Substitutions in a nanobody against peptide-methionine (R)-S-oxide reductase

The surface this nanobody covers is a patch of strands and loops, where hydrophobic and aromatic side chains lie among acids and lysines. It belongs to peptide-methionine (R)-S-oxide reductase from an unclassified Pseudoalteromonas. All structures and binding effects here come from computation, not experiment.

Target sequence: MKTCWTKHLTQEQKAVCEHGGTEYPHTGEYNNHFEKGVYACICCKLPLFDGDSKFKTGCGWPAFVKPFDNAVKYLVDETHGMKRTEVRCNKCDSHLGHVFDDGPTEEGTRYCINSICLSFDNYN

Starting nanobody: QVQLQESGGGLVQAGGSLRLSCAASGRTSILYSMGWFRQAPGKEREFVATIFIDVNVTYYTDSVKGRFTISRDNAKNTVYLQMNSLKPDDTAVYYCAARDMFSVLIGRSKENNYWGQGTQVTVSS

The two are predicted to dock like this:
């Protein structure tokens, strides 16, 4: 189902994006990355988050206020004894991370996304 | 392969408006983004605006924000650049450009795969 989208991925990328793992905190390429541009799904390159939606946090993963319209889908995740909302790419169904209601802005949301599931496009 | 054809250029007085069109033909289902670049005499080609096709998200170079609007007609595979409040500094040849999904997937996303022939926009004072 998603194998043609993930053919180019490293084993670490597949463990997170294809199989739903979580990268270790503070290790991701984009954790401390703040530039104008677009963060896209590493698997299918669907644009997911505007760079202006990214904010600094001490949590160890990239954090965004909101995705582009219709860019992501949501599932209930009760793994590890927690009830969280999983966020997936709406095009290729790859795991991205989770969304929480403790965000810093009027939207109130914090999209906590695995950096290894993202690529960056400065569109120019 | 994809072919791009611009139209709508011309001469206009400062403060005026023009609408450029870019019609895409051929294997248009593979397109990832379409956009506009411009090149003034003696200068390098510069980015103007882009639209990401799957999500209809748009971006602009700073000098045209608030004055130019890029949009897309899904049914006709056509992208438009509405240029308002034109200034003499906007005088340039405007090129339509596009990136295909295959180049983006293999990491060559900085390269526009397809270019139109260009259309002249001249803004007189």
């Amino acid at each position: 189902m998603k194998t043609c989208w993930t053919k180019h991925l490293t084993q670490e990328q597949k463990a997170v994006c294809e199989h739903g793992g979580t990268e270790y905190p503070h290790t991701g390429e984009y954790n401390n990355h703040f530039e104008k541009g677009v963060y896209a799904c590493i698997c299918c390159k669907l644009p997911l988050f505007d760079g202006d939606s990214k904010f600094k946090t001490g949590c160890g993963w990239p954090a965004f206020v909101k995705p582009f319209d219709n860019a992501v889908k949501y599932l209930v995740d009760e793994t590890h004894g927690m009830k969280r909302t999983e966020v997936r790419c709406n095009k290729c169904d790859s795991h991205l991370g989770h969304v929480f209601d403790d965000g810093p802005t009027e939207e109130g949301t914090r999209y906590c996304i695995n950096s290894i599931c993202l690529s960056f496009d400065n569109y120019n | 392969q994809v072919q791009l054809q611009e139209s709508g250029g011309g001469l206009v007085q400062a403060g005026g408006s023009l609408r450029l069109s870019c019609a895409a033909s051929g294997r248009t289902s593979i397109l990832y983004s379409m956009g506009w670049f411009r090149q003034a005499p003696g200068k390098e080609r510069e980015f103007v605006a882009t639209i990401f096709i799957d999500v209809n998200v748009t971006y602009y170079t700073d000098s045209v924000k608030g004055r130019f609007t890029i949009s897309r007609d899904n049914a006709k595979n056509t992208v438009y650049l509405q240029m308002n409040s034109l200034k003499p500094d906007d005088t340039a040849v405007y090129y339509c450009a596009a990136r295909d999904m295959f180049s983006v997937l293999i990491g060559r996303s900085k390269e526009n795969n397809y270019w139109g022939q260009g259309t002249q926009v001249t803004v007189s004072s």

Numbering is sequential along each chain, not by an antibody scheme. At the start, the binder's CDR2 lies across target V38, L46, P47 and Y123, while CDR1 and CDR3 meet the loop around target K45. Each candidate carries one substitution and is compared with the parent, the best design up to that point.

1. F to Y at position 52, in CDR2, is expected to help. The phenylalanine rests against target V38, P47, D121 and Y123. Tyrosine keeps the ring among these residues and adds a hydrogen bond to D121, so the gain probably comes from giving that carboxylate a partner without sacrificing hydrophobic contact. This candidate becomes the parent.

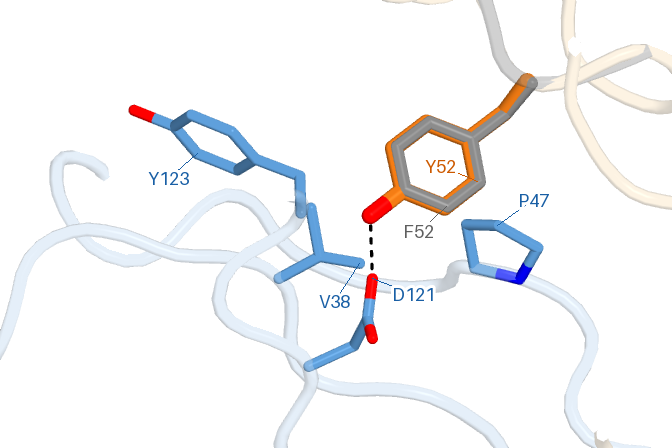
F to Y at position 52, with the old side chain in gray, the new one in orange and target V38, P47, D121 and Y123 in blue. Only one of the repeated predictions is pictured each time, with dashes for its possible hydrogen bonds; some don't hold up in repeat predictions, and the text doesn't count them.

2. With D to E at position 54, also in CDR2, predicted binding is stronger. Both acids touch target L46 and form a salt bridge with target K91, but glutamate also lies against the lysine. Its extra methylene may allow a closer fit, although binder Y59 loses its hydrogen bond to target D50. E54 is carried forward.

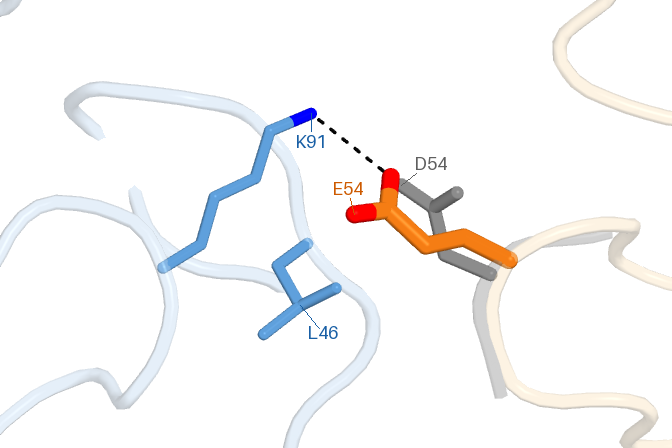
D to E at position 54, with target L46 and K91.

3. Y to R at position 52 is predicted to be strongly deleterious, and the candidate cannot be placed reliably on the target. Arginine could in principle pair with target D121, but a flexible, charged chain is probably a poor replacement for a ring seated among V38, P47 and Y123. Tyrosine stays.

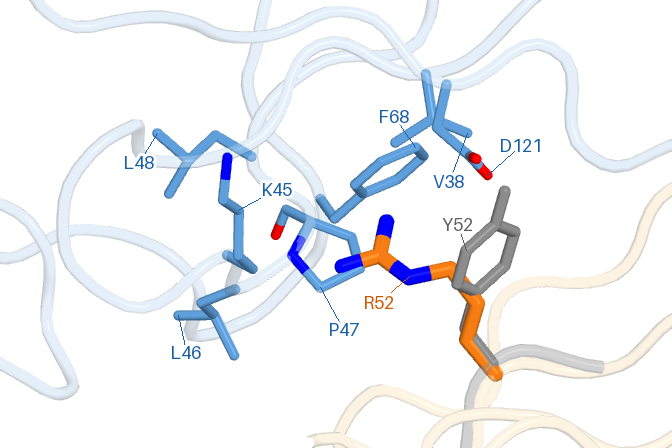
Y to R at position 52, laid onto the parent's pose, with target residues including V38, P47 and D121.

4. V to E at position 104, in CDR3, is expected to hurt badly. Glutamate still touches target K45, as valine does, but it forms no salt bridge there and brings a negative charge near target D121. Binder L105 also loses contact with target C44. Repulsion between the acids is a likely cause, and valine is retained.

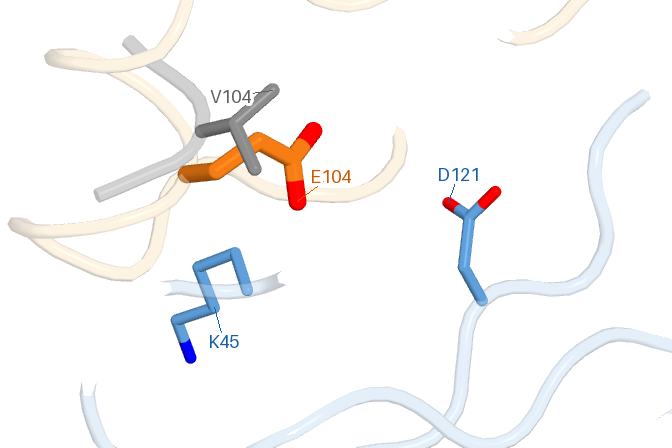
V to E at position 104, with target K45 and D121.

5. After R to Q at position 99, in CDR3, predicted binding is weaker. Arginine forms a salt bridge with target D121, whereas the shorter, neutral glutamine makes no lasting contact. Binder Y32 gains contact with target P47 and Y59 regains its bond to D50, while Y52 lies less closely against D121. The lost charge pair appears to outweigh the gains, and R99 stays.

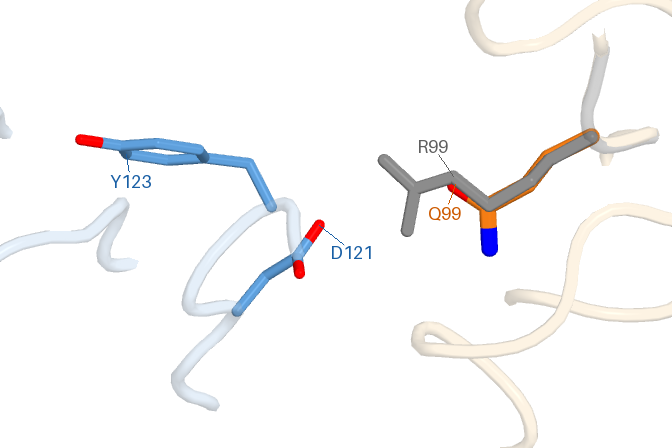
R to Q at position 99, with target D121 and Y123.

6. I to F at position 106, in CDR3, is predicted to be neutral. Neither side chain touches the target consistently, so the larger ring seems to have nothing to bury itself against. The parent is unchanged.

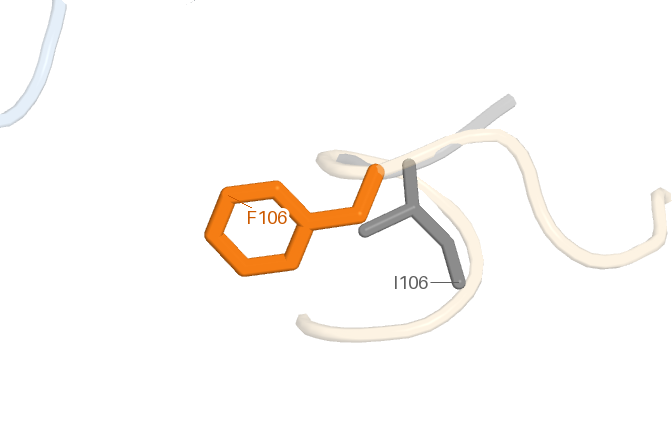
I to F at position 106, with no target residue close enough to draw.

7. Y to D at position 32, in CDR1, makes predicted binding much weaker. Tyrosine lies along target K45 and hydrogen-bonds to its backbone, while the aspartate candidate has no dependable binding position. An acid might seem to suit a lysine, but the parent uses that residue's backbone and nonpolar surface, which a short carboxylate probably cannot engage in the same way. Y32 is kept.

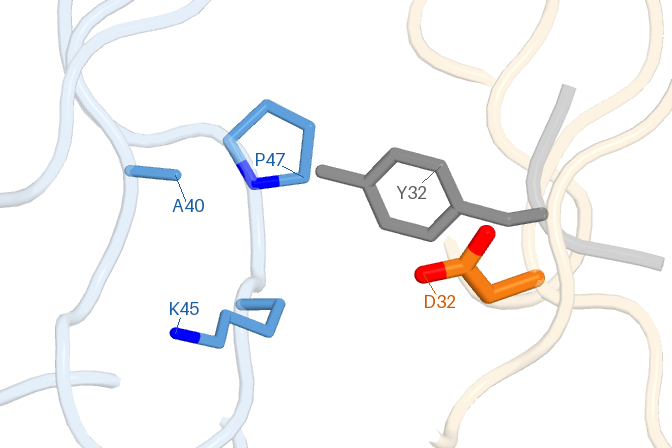
Y to D at position 32, with target A40, K45 and P47.

8. K to R at position 110, in CDR3, is expected neither to help nor to hurt. Both residues only graze target N122, and the positive charge is conserved. A new contact between binder L105 and target W5 brings no clear benefit, so lysine remains.

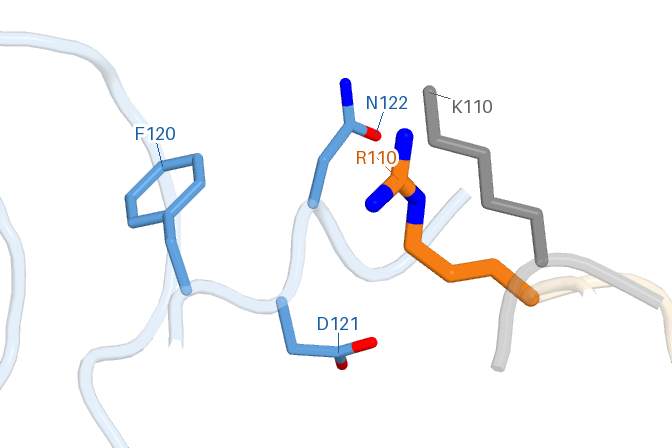
K to R at position 110, with target F120, D121 and N122.

9. L to T at position 105, in CDR3, leaves predicted binding about the same. The smaller, more polar threonine gives up leucine's contact with target C44, while binder Y32 picks up target P47. Either the C44 contact is worth little or the changes offset each other. The parent keeps leucine.

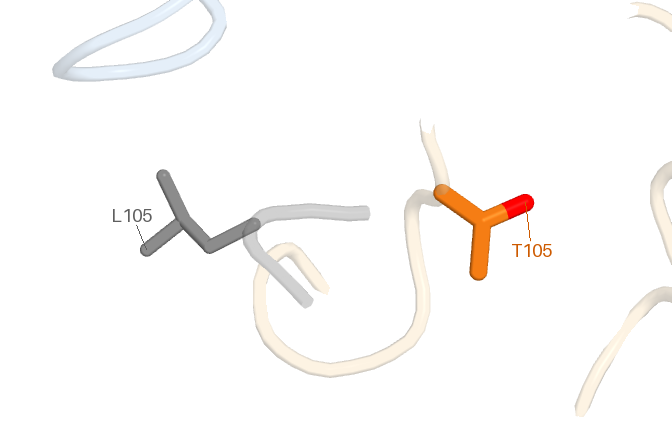
L to T at position 105, with the old binder laid onto the new pose and no target residue near enough to draw.

10. T to A at position 50, in CDR2, is predicted to be deleterious. Alanine still touches target Y123, which also gains contact with binder F37 and a hydrogen bond from S33. Binder Y59 trades contact with target D50 for G37, and E54 leaves target L46. These mixed changes give no clear explanation, though threonine may fill the space beside Y123 better. It is retained.

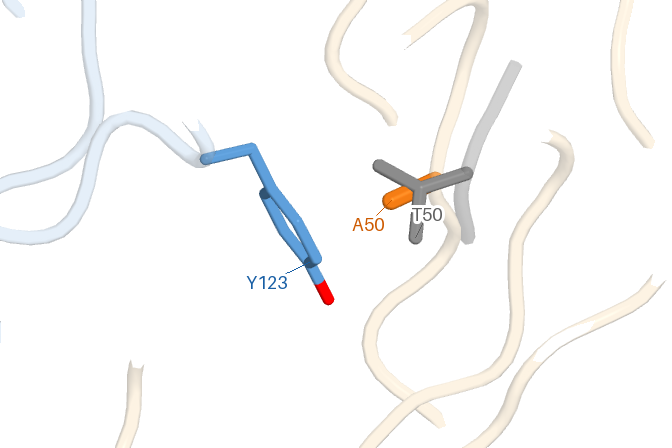
T to A at position 50, with target Y123.

11. For G to S at position 107, in CDR3, the predicted effect is neutral. Neither residue has a stable contact with the target, and the loop apparently tolerates a small side chain here. The substitution is not carried forward.

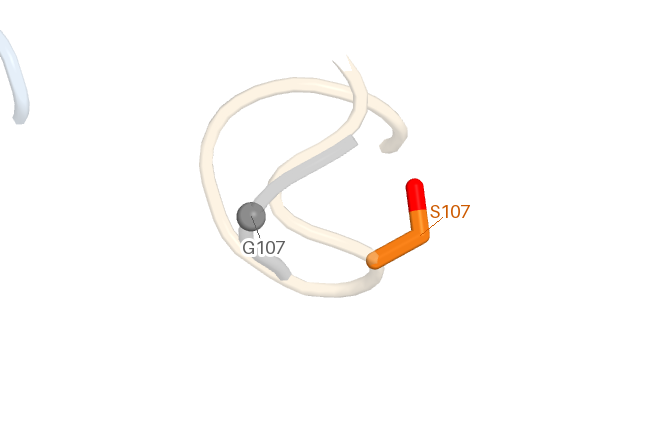
G to S at position 107, with the old binder laid onto the new pose and no target residue within drawing range.

12. E to F at position 54 is expected to hurt severely. The salt bridge to target K91 disappears, and the ring only brushes L46 and K91. The return of binder Y59's bond to target D50 does not compensate. Since both acids tried here pair with K91, this position seems to need charge more than hydrophobic bulk. Glutamate stays.

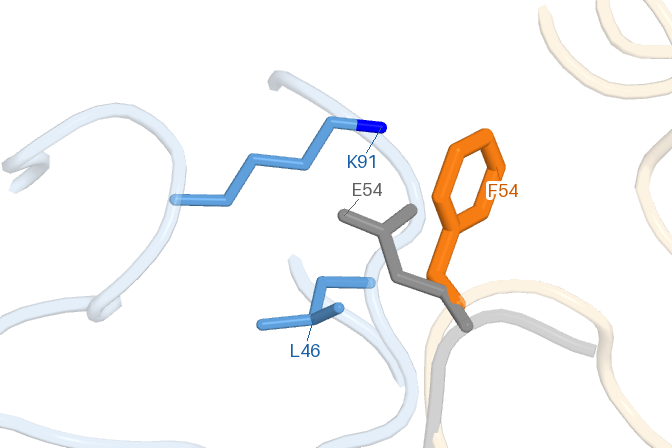
E to F at position 54, with target L46 and K91.

13. V to S at position 55, in CDR2, is predicted to be beneficial. Valine rests on target L46 and P47, which serine hardly reaches. Around it, binder Y52 gains a hydrogen bond to target Y123, Y59 gains one to the backbone of G37, and V57 meets P47. Packing is lost between binder F47 and target N124, Y52 and D121, and E54 and L46. The benefit is probably indirect, with a smaller residue letting the loop settle differently. This candidate is the new parent.

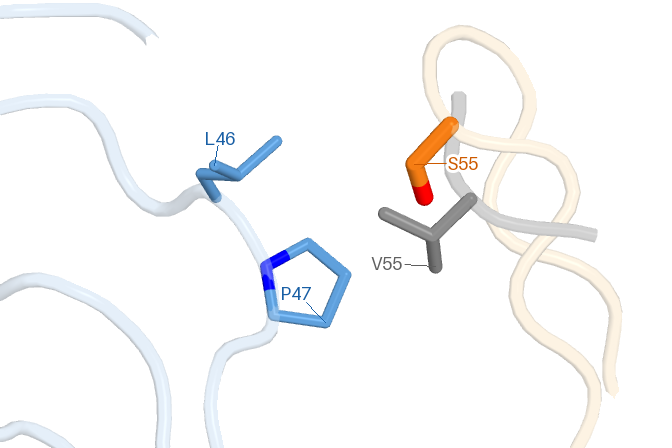
V to S at position 55, with target L46 and P47.

14. Predicted binding is essentially unchanged by V to T at position 57, in CDR2. Threonine has the same branched shape as valine and keeps its contacts with target P47 and F68, which suggests that shape is enough here. Valine remains.

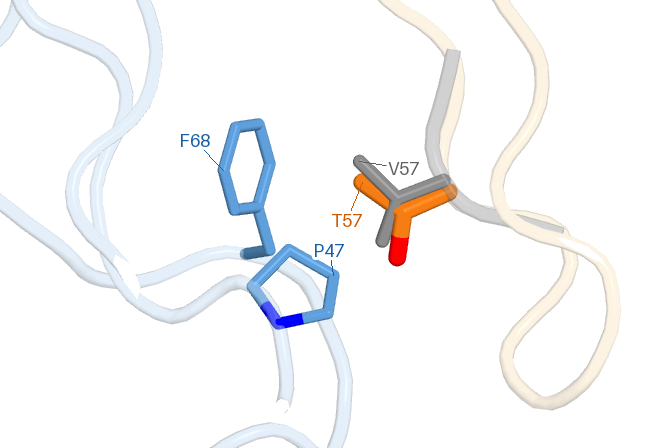
V to T at position 57, with target P47 and F68.

15. Y to T at position 32 is predicted to be highly deleterious. Threonine loses both the packing against target K45 and the bond to its backbone. The binder shifts, drawing R99 against target D121, moving D62 away from target D52 and pulling L105 off C44. As with aspartate, a short side chain seems unable to cover the distance that tyrosine spans. Y32 stays.

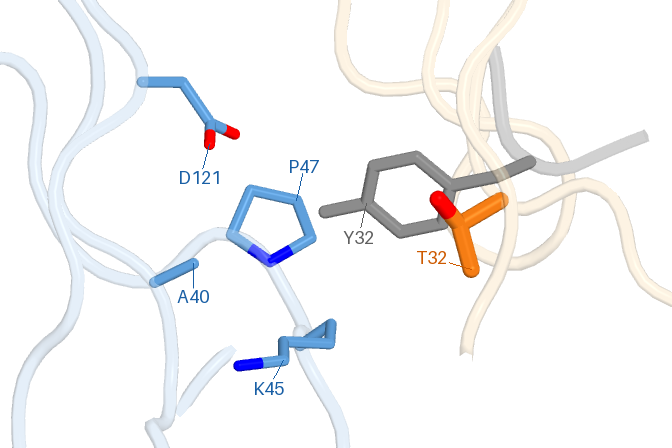
Y to T at position 32, with target A40, K45, P47 and D121.

16. With Y to V at position 52, predicted binding is far weaker, and no convincing arrangement of the complex emerges. Valine is hydrophobic, but it has neither the ring that covers target V38, P47 and Y123 nor the hydroxyl that bonds to D121 and Y123. Losing both probably removes a central anchor, and the parent stands.

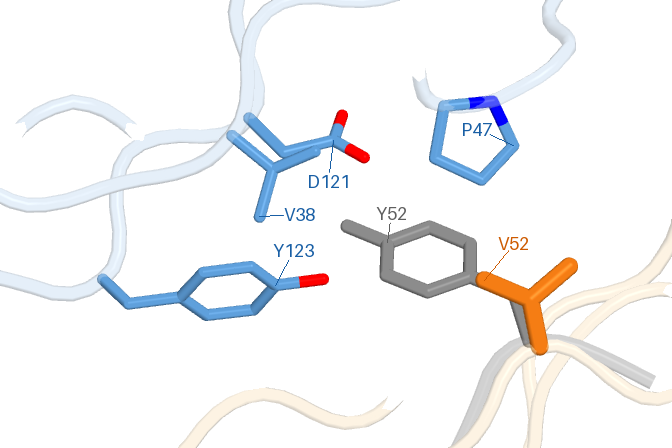
Y to V at position 52, laid onto the parent's pose, with target V38, P47, D121 and Y123.

17. Y to W at position 52 is expected to hurt greatly. Tryptophan preserves the packing on target V38, P47 and Y123, and binder D62 gains contact with target K36, but the hydrogen bonds to D121 and Y123 are gone. Aromatic character alone is apparently insufficient, and the bulkier ring may also fit less well. Tyrosine is kept.

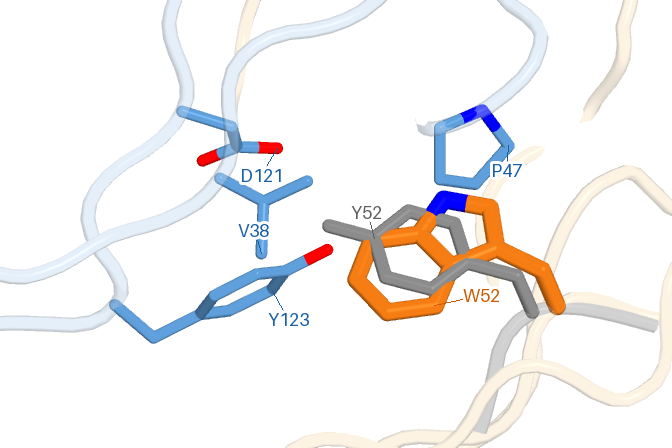
Y to W at position 52, with target V38, P47, D121 and Y123.

18. Y to N at position 59, in CDR2, gives much weaker predicted binding. Tyrosine covers target G37, V38, D50 and Y123 and bonds to the G37 backbone, whereas asparagine only skims G37 and V38. Binder D62 moves against target K36 and away from D52, but this seems a small return for losing so broad a contact. Y59 is retained.

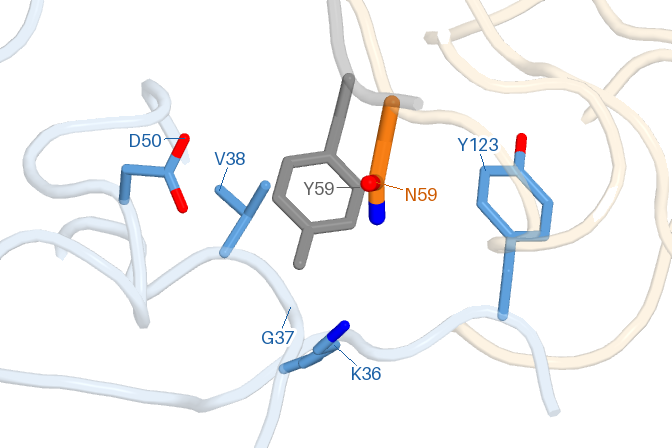
Y to N at position 59, with target K36, G37, V38, D50 and Y123.

The best design overall is candidate 13, which combines F to Y at position 52, D to E at position 54 and V to S at position 55. Its predicted binding is far stronger than that of the starting nanobody, although the modelled interface is only moderately certain.

Final nanobody: QVQLQESGGGLVQAGGSLRLSCAASGRTSILYSMGWFRQAPGKEREFVATIYIESNVTYYTDSVKGRFTISRDNAKNTVYLQMNSLKPDDTAVYYCAARDMFSVLIGRSKENNYWGQGTQVTVSS

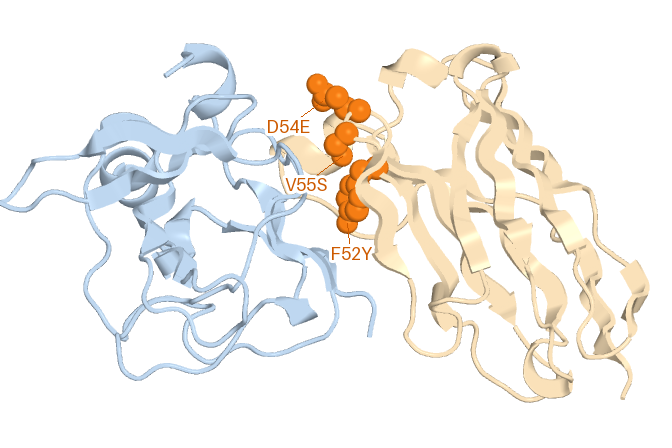
The final complex, with the target in pale blue, the binder in pale orange and the side chains that differ from the start as orange spheres.

The predictions favor an interface carried by binder tyrosines. Y52 sits among target V38, P47 and Y123 and bonds to D121 and Y123, Y59 covers the strand at G37 and V38, and Y32 holds K45. Around them, the predictions favor an acid at binder position 54, preferably glutamate, facing target K91, and arginine at 99 facing D121. Threonine is preferred to alanine at 50, and serine to valine at 55. Positions 57, 105, 106, 107 and 110 tolerate the substitutions tried without clear gain. The changes to avoid, on these predictions, are shortening the tyrosines, putting arginine or tryptophan at 52, removing the charge partners of K91 or D121, and placing an acid at 104 near target D121.